# Mutating a minibinder against a Uma2 family endonuclease

The target is a Uma2 family endonuclease from an unclassified Moorena, and the sequence used here may be just one domain of it. Its binding site combines the exposed edge of a β-sheet with a hydrophobic helical surface bordered by arginines.

Target sequence: MPRLPIYSRLGVPEIWCYDSGKLTIYLLQEGEYVEQAKSRVFPELPIQELPSLIERHRADGRRAIRRTVRDWARNYF

The starting binder is an 88-residue miniprotein with three helices and a short strand.

Starting binder sequence: NEEKKYYKKLKKEVEEAIEELEKSKKKSELVWLILLIILAAVDKAEDENDESALKQIKKFFSSGGLESLRQAAEGADKDDKEIILINQ

Backbone model:
């Protein structure tokens, strides 16, 4: 969060921040970042599901998560 | 054709990035997961000829999305804080 003013000056249109198990999307609107539920450039990315998938990776291992992600993509993309 | 060659090359580049992350001591679980999702999405969209999904993926990558993900992975912090800049 402390670098948002720097990114605003650089004109970065979209920022994803993963901090302490929480994923937040910020969109630059009139010089300020506004939190959003979806990515503007990749709306199909499952933002709300990513934190739980990361936690499951830590518990179950990468092979299991790879299967979960592949199954998810077959249903939604 | 040219479009099919593009996605084949894109998938190969994504697969290489995934392998690098899995071997790296500096690991970004977020970037790793996003790359897996992208790879699976490209495969599915090609199988179904879903041009809308492919266009979204192409738009993300034509704006430097893979480079943004690689840079975020290089700067990953062990304190569970990751920031990805999408310059599109």

All structures and binding outcomes described here come from computation, not experiment.

The binder's second helix lies across the target's helices, with binder L33 meeting target L50 and L53, and binder I37 meeting target L45, W72 and F77. The binder's strand extends the sheet through backbone hydrogen bonds to target E14, W16 and Y18. Each design below is made from the running best and compared with it.

## L30T/I86A

L30T/I86A ranks worse than the starting binder. In the second helix, binder L30 touches target Y18, L23 and I54, but threonine retains only Y18. In the strand, binder I86 lies against target E14, W16 and V41, whereas alanine merely grazes P13, and the backbone hydrogen bond to E14 disappears. Both mutations remove hydrophobic bulk, so either could be responsible.

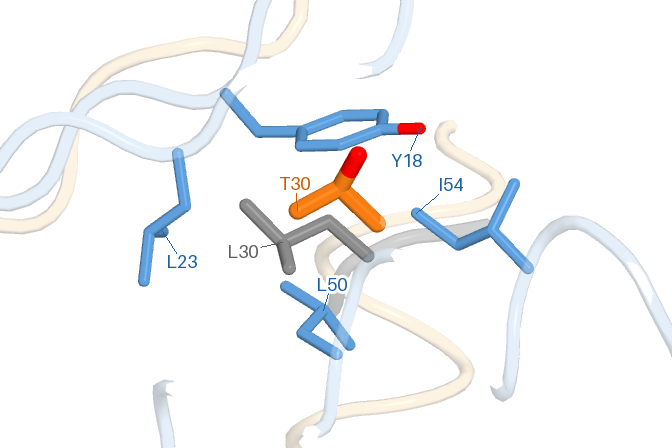
Binder L30T near target Y18, L23, L50 and I54, with the old side chain gray, the new one orange and target residues blue. Here and below, any dashes link polar atoms that lie close in one sampled model; a bond that most other predictions lack is treated as absent in the text.

## K27R/E48Q

K27R/E48Q leaves the ranking essentially unchanged and is not kept. Binder loop residue 27 places a positive charge near target R62 whether it is lysine or arginine, so any repulsion presumably remains. Binder position 48, in the second helix, makes no lasting contact with either side chain in this model.

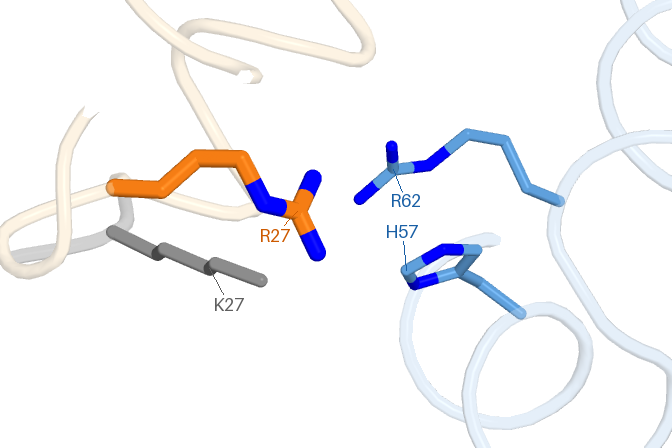
Binder K27R beside target H57 and R62.

## L30I

The calculation has no clear preference between L30I and the running best, so leucine stays. The binder's isoleucine holds on to target Y18 and exchanges L23 and I54 for W16. This hydrophobic patch seems to accept either shape of aliphatic side chain.

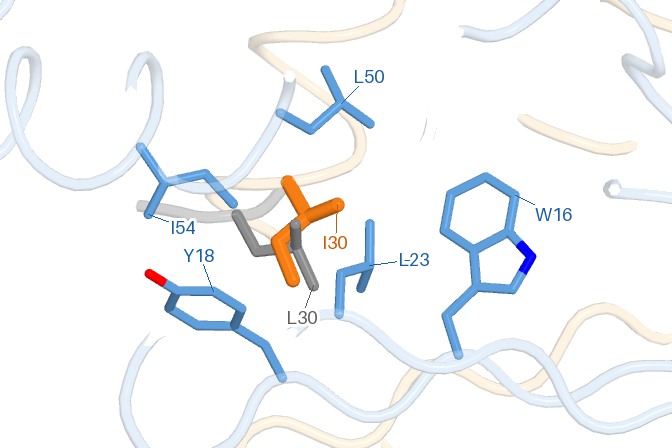
Binder L30I among target W16, Y18, L23, L50 and I54.

## E22Y/E48R

E22Y/E48R ranks about level with the running best and is set aside. Tyrosine in the binder's first helix still rests against target R62 but gives up the glutamate's salt bridge to R66. Binder R48 gains a hydrogen bond to the backbone of target F77, while binder K44 loses its own. These gains and losses may offset each other.

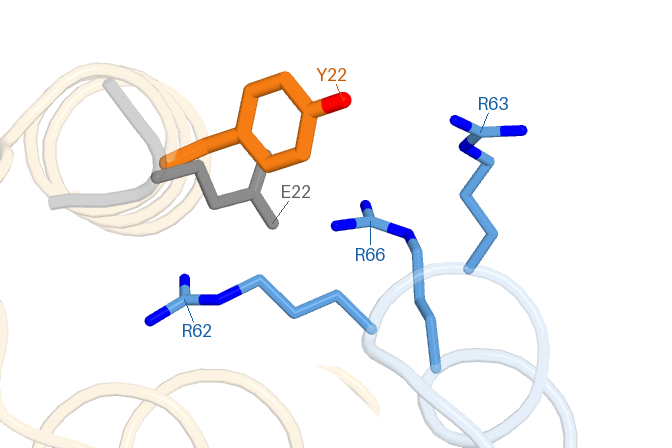
Binder E22Y near target R62, R63 and R66.

## W32Y/I37K

The calculation disfavors W32Y/I37K. In the second helix, binder W32 spans target H57, R62 and I65, while the smaller tyrosine reaches only R62. Lysine at binder position 37 keeps target W72 and meets P46, but loses L45 and F77. Placing a charge in this hydrophobic pocket is probably costly, though the lost tryptophan could matter too.

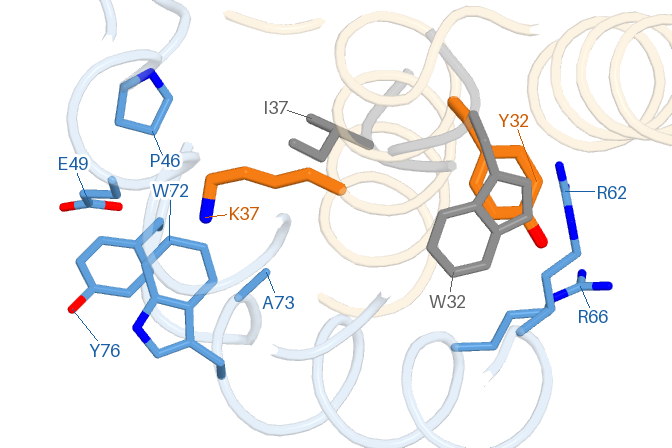
Binder W32Y and I37K with target P46, R62, R66, W72 and neighboring residues.

## L30I/I86F

L30I/I86F ranks better and becomes the running best. Binder I30 now touches target Y18, L50 and I54. Binder F86 preserves the backbone hydrogen bond to target E14 and the contacts with E14, W16 and V41, while binder I34 picks up target F42.

Since L30I alone makes little difference, I86F is the likelier source of the gain, although the two may cooperate. The aromatic ring plausibly covers the same neighbors more fully than isoleucine does.

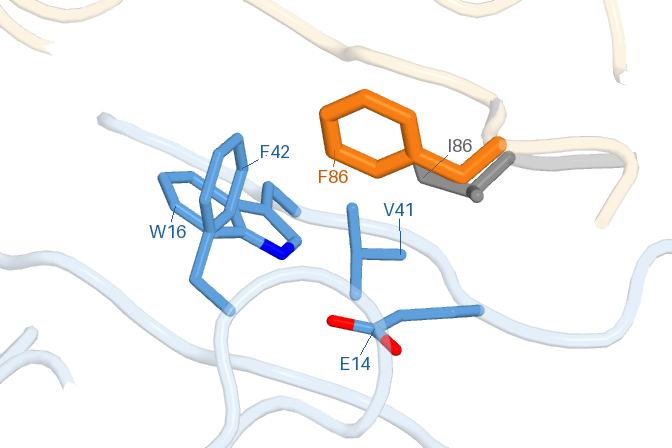
Binder I86F beside target E14, W16, V41 and F42.

## I37N

I37N ranks worse. In the updated running best, binder I37 nestles among target L45, L50, W72, A73 and F77, and asparagine trades all of these for V69. An amide needs hydrogen-bond partners that a nonpolar pocket is poorly equipped to offer, which likely explains the decline.

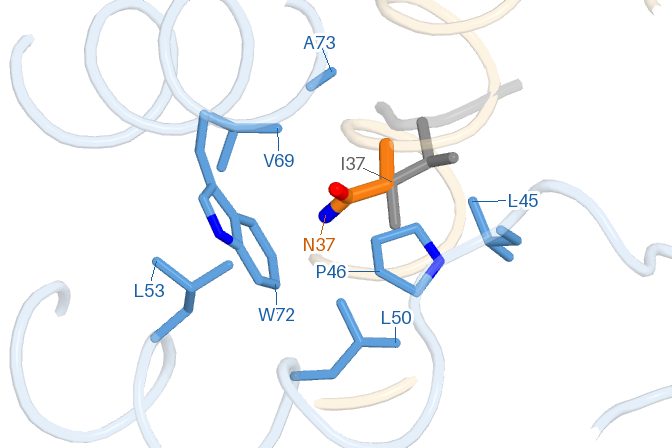
Binder I37N among target L45, L50, V69, W72 and A73.

## I37L

With I37L, the ranking hardly moves, and isoleucine is retained. The binder's leucine touches target L53 and W72, a narrower set of partners, while binder L33 gains target H57 and I65 and loses L50. Compared with asparagine, this suggests that aliphatic character at position 37 matters more than an exact set of contacts.

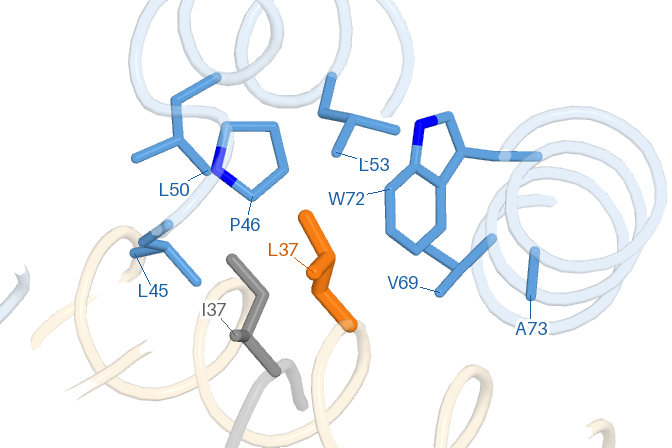
Binder I37L among target L45, L50, L53, W72 and A73.

## L33M

L33M is disfavored by the calculation. The binder's methionine meets the same target residues as leucine, namely L50, L53, I54 and V69, and the only loss is between binder I37 and target A73. The contacts do little to explain the result, though a more flexible side chain may cost more to hold in place.

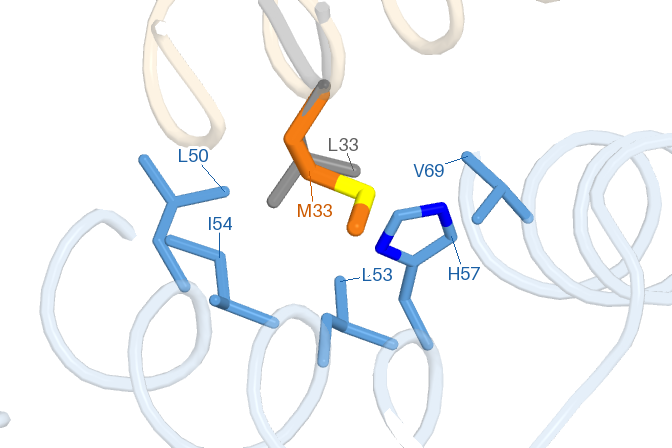
Binder L33M against target L50, L53, I54, H57 and V69.

## D47V/K81N

D47V/K81N ranks far worse. Valine removes the salt bridge between D47, in the binder's second helix, and target R74. Just before the binder's strand, K81 rests against the acidic target D19, whereas asparagine only brushes Y18 and D19. Binder L33 also loses target L50 and V69. Each mutation takes a charge away from an opposite one, so both are plausible contributors.

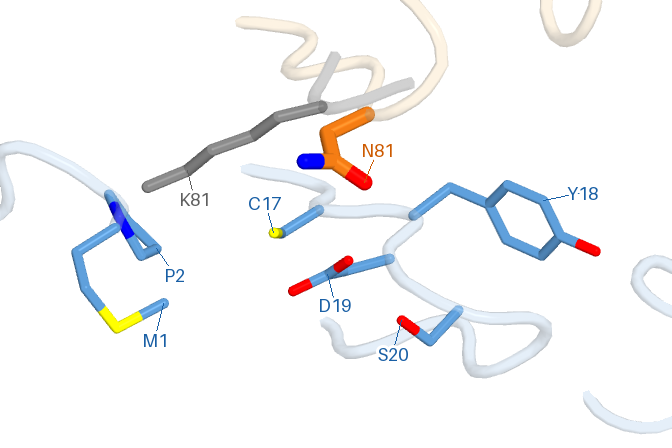
Binder K81N near target C17, Y18, D19 and S20.

## K44Y/D80Y

The calculation strongly disfavors K44Y/D80Y. Tyrosine at position 44 of the binder's second helix keeps the lysine's contacts with target R74 and F77, including the hydrogen bond to the F77 backbone. Binder loop position 80 stays at the fringe, near target Y18. Such similar contacts leave the large drop unexplained, and neither tyrosine can be singled out.

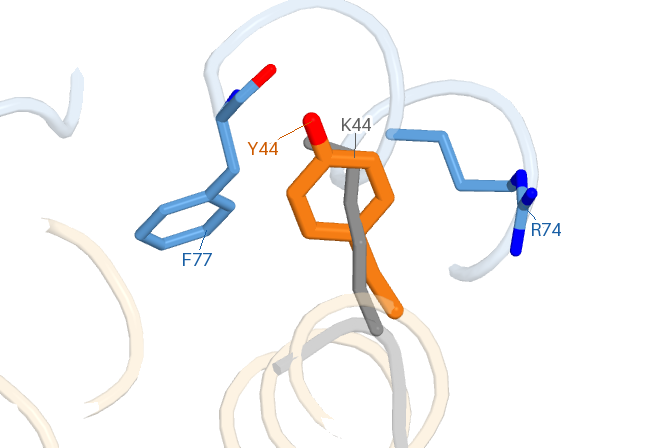
Binder K44Y beside target R74 and F77.

## D43E

D43E ranks better and joins L30I/I86F in the running best. In the binder's second helix, aspartate forms a salt bridge with target R74, while the longer glutamate pairs with R70. Binder D47 already serves R74, so the benefit may come from spreading negative charge across the arginines. Glutamate also generally suits a helix better than aspartate.

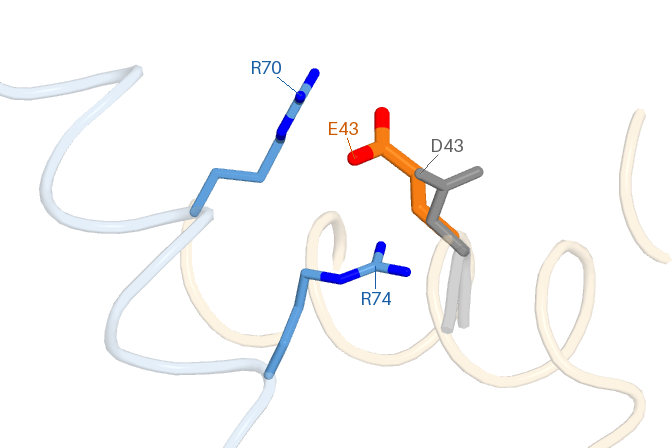
Binder D43E with target R70 and R74.

## I37F/D47K

I37F/D47K falls far below the running best in the ranking. Binder F37 reaches target P46 and V69 and loses L50, and binder I34 loses target F42, hinting that the ring rearranges the pocket. Lysine at binder position 47 abolishes the salt bridge to target R74, and the one from binder E48 goes too. Crowding, charge reversal or both could be at fault, despite the phenylalanine's broad contact.

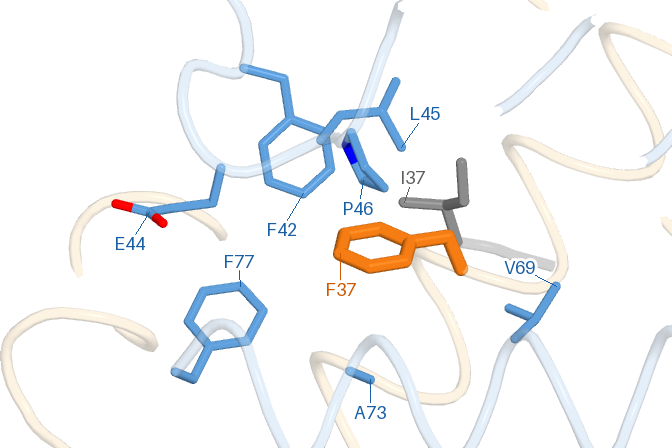
Binder I37F among target F42, L45, P46, V69, A73 and F77.

## L33I/A40N

L33I/A40N is heavily disfavored. Isoleucine at binder position 33 keeps target L53 and I54 and gains H57, but lets go of L50 and V69. Further along the helix, binder N40 meets target R70 just as alanine does. The branching of isoleucine may fit this surface poorly, or asparagine may weaken the helix; this design cannot separate the two.

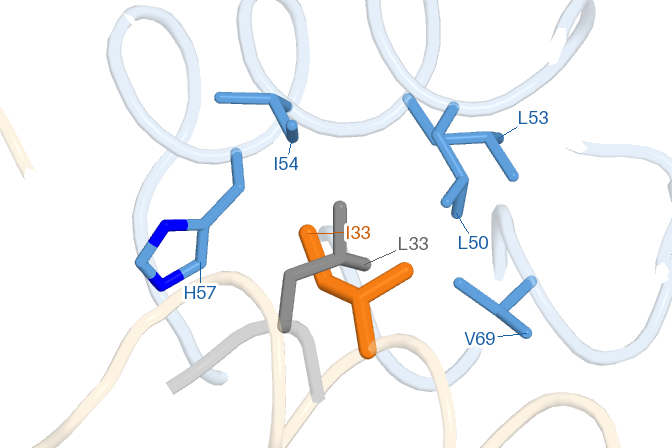
Binder L33I against target L50, L53, I54, H57 and V69.

## I18L/D80G

The calculation favors I18L/D80G, and both mutations enter the running best. Position 18, in the binder's first helix, only skims target R66 before and after, and binder position 80 remains peripheral to target Y18. Binder E15 takes over the salt bridge to target R66 from binder E22.

Direct contacts offer little explanation. Leucine may stabilize the helix, or glycine may relax the loop while removing a negative charge near target D19.

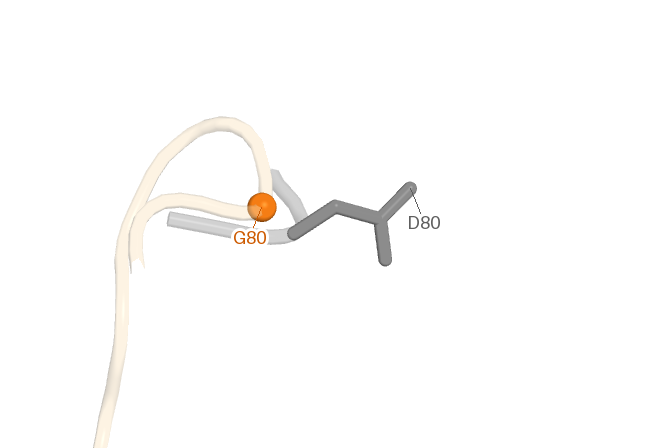
Binder D80G, with no target residue close enough to be drawn.

## A41L/L85V

A41L/L85V ranks much worse. Leucine at position 41 of the binder's second helix still meets target F77, but binder I37 loses target L50 and A73. In the binder's strand, valine retains target Y7 and V12 but no longer reaches I15. Extra bulk may push the helix away, and the shorter strand residue may leave a gap, but neither effect is isolated.

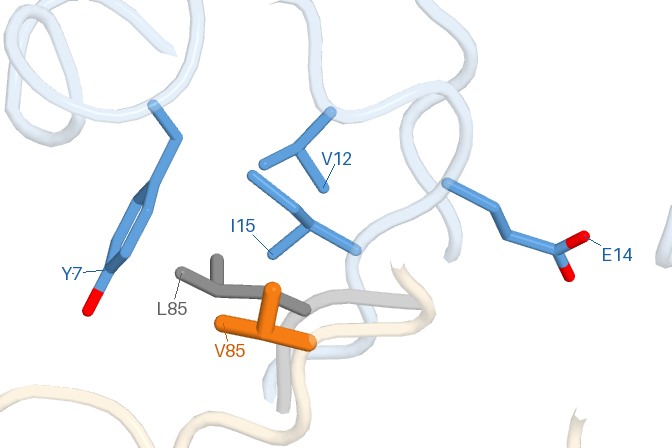
Binder L85V near target Y7, V12, E14 and I15.

## W32D

W32D is strongly disfavored. The binder's tryptophan lies against target H57 and I65. Aspartate forms a hydrogen bond with H57 and a salt bridge with R62 but loses I65, and binder L33 loses target L50. The new polar interactions, probably exposed to water, apparently cannot replace the broad surface of the indole ring.

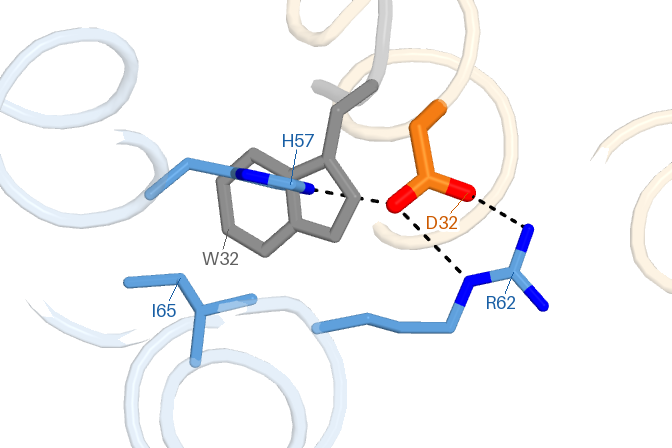
Binder W32D with target H57, R62 and I65.

## The final design

The best design overall carries I18L/L30I/D43E/D80G/I86F. It ranks far better than the starting binder, and its interface is predicted with confidence.

Final binder sequence: NEEKKYYKKLKKEVEEALEELEKSKKKSEIVWLILLIILAAVEKAEDENDESALKQIKKFFSSGGLESLRQAAEGADKDGKEIILFNQ

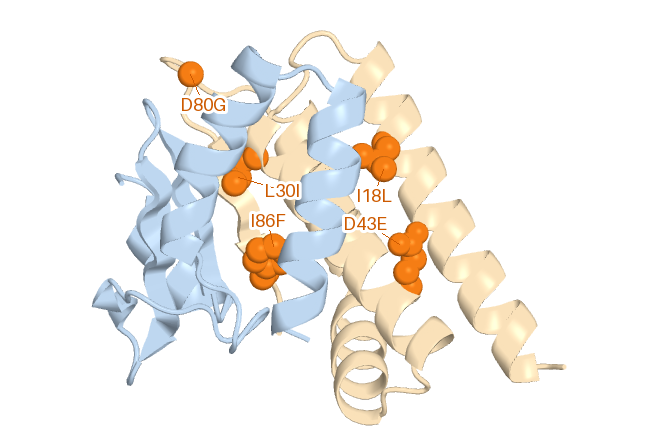
The whole final complex, with the target pale blue, the binder pale orange and side chains that differ from the start shown as orange spheres.

## What this target wants from a binder

The predictions favor a hydrophobic helix laid across target L50, L53, I54, V69, W72 and F77. On the binder, that means tryptophan at 32, leucine at 33, and isoleucine or leucine at 30 and 37. Single mutations argue against aspartate at 32, methionine at 33 and asparagine at 37.

At the sheet edge, the predictions favor a strand paired with target E14, W16 and Y18. Binder L85 covers target Y7, V12 and I15, and phenylalanine appears to suit position 86, beside target W16 and V41. Both designs that shorten one of these side chains rank worse, though each carries another mutation.

Around the rim, acidic binder residues complement the target's arginines: E15 with R66, E22 with R62, E29 with R58, and D47 and E48 with R74. Glutamate is favored over aspartate at binder position 43, although its bridge to R70 is not a steady feature of the final model.

On the weaker evidence of paired mutations, the predictions also favor keeping binder A40, A41, K44, D47 and K81, and avoiding lysine or phenylalanine at 37. Above all, they favor preserving the hydrophobic center, with new salt bridges placed around its edge.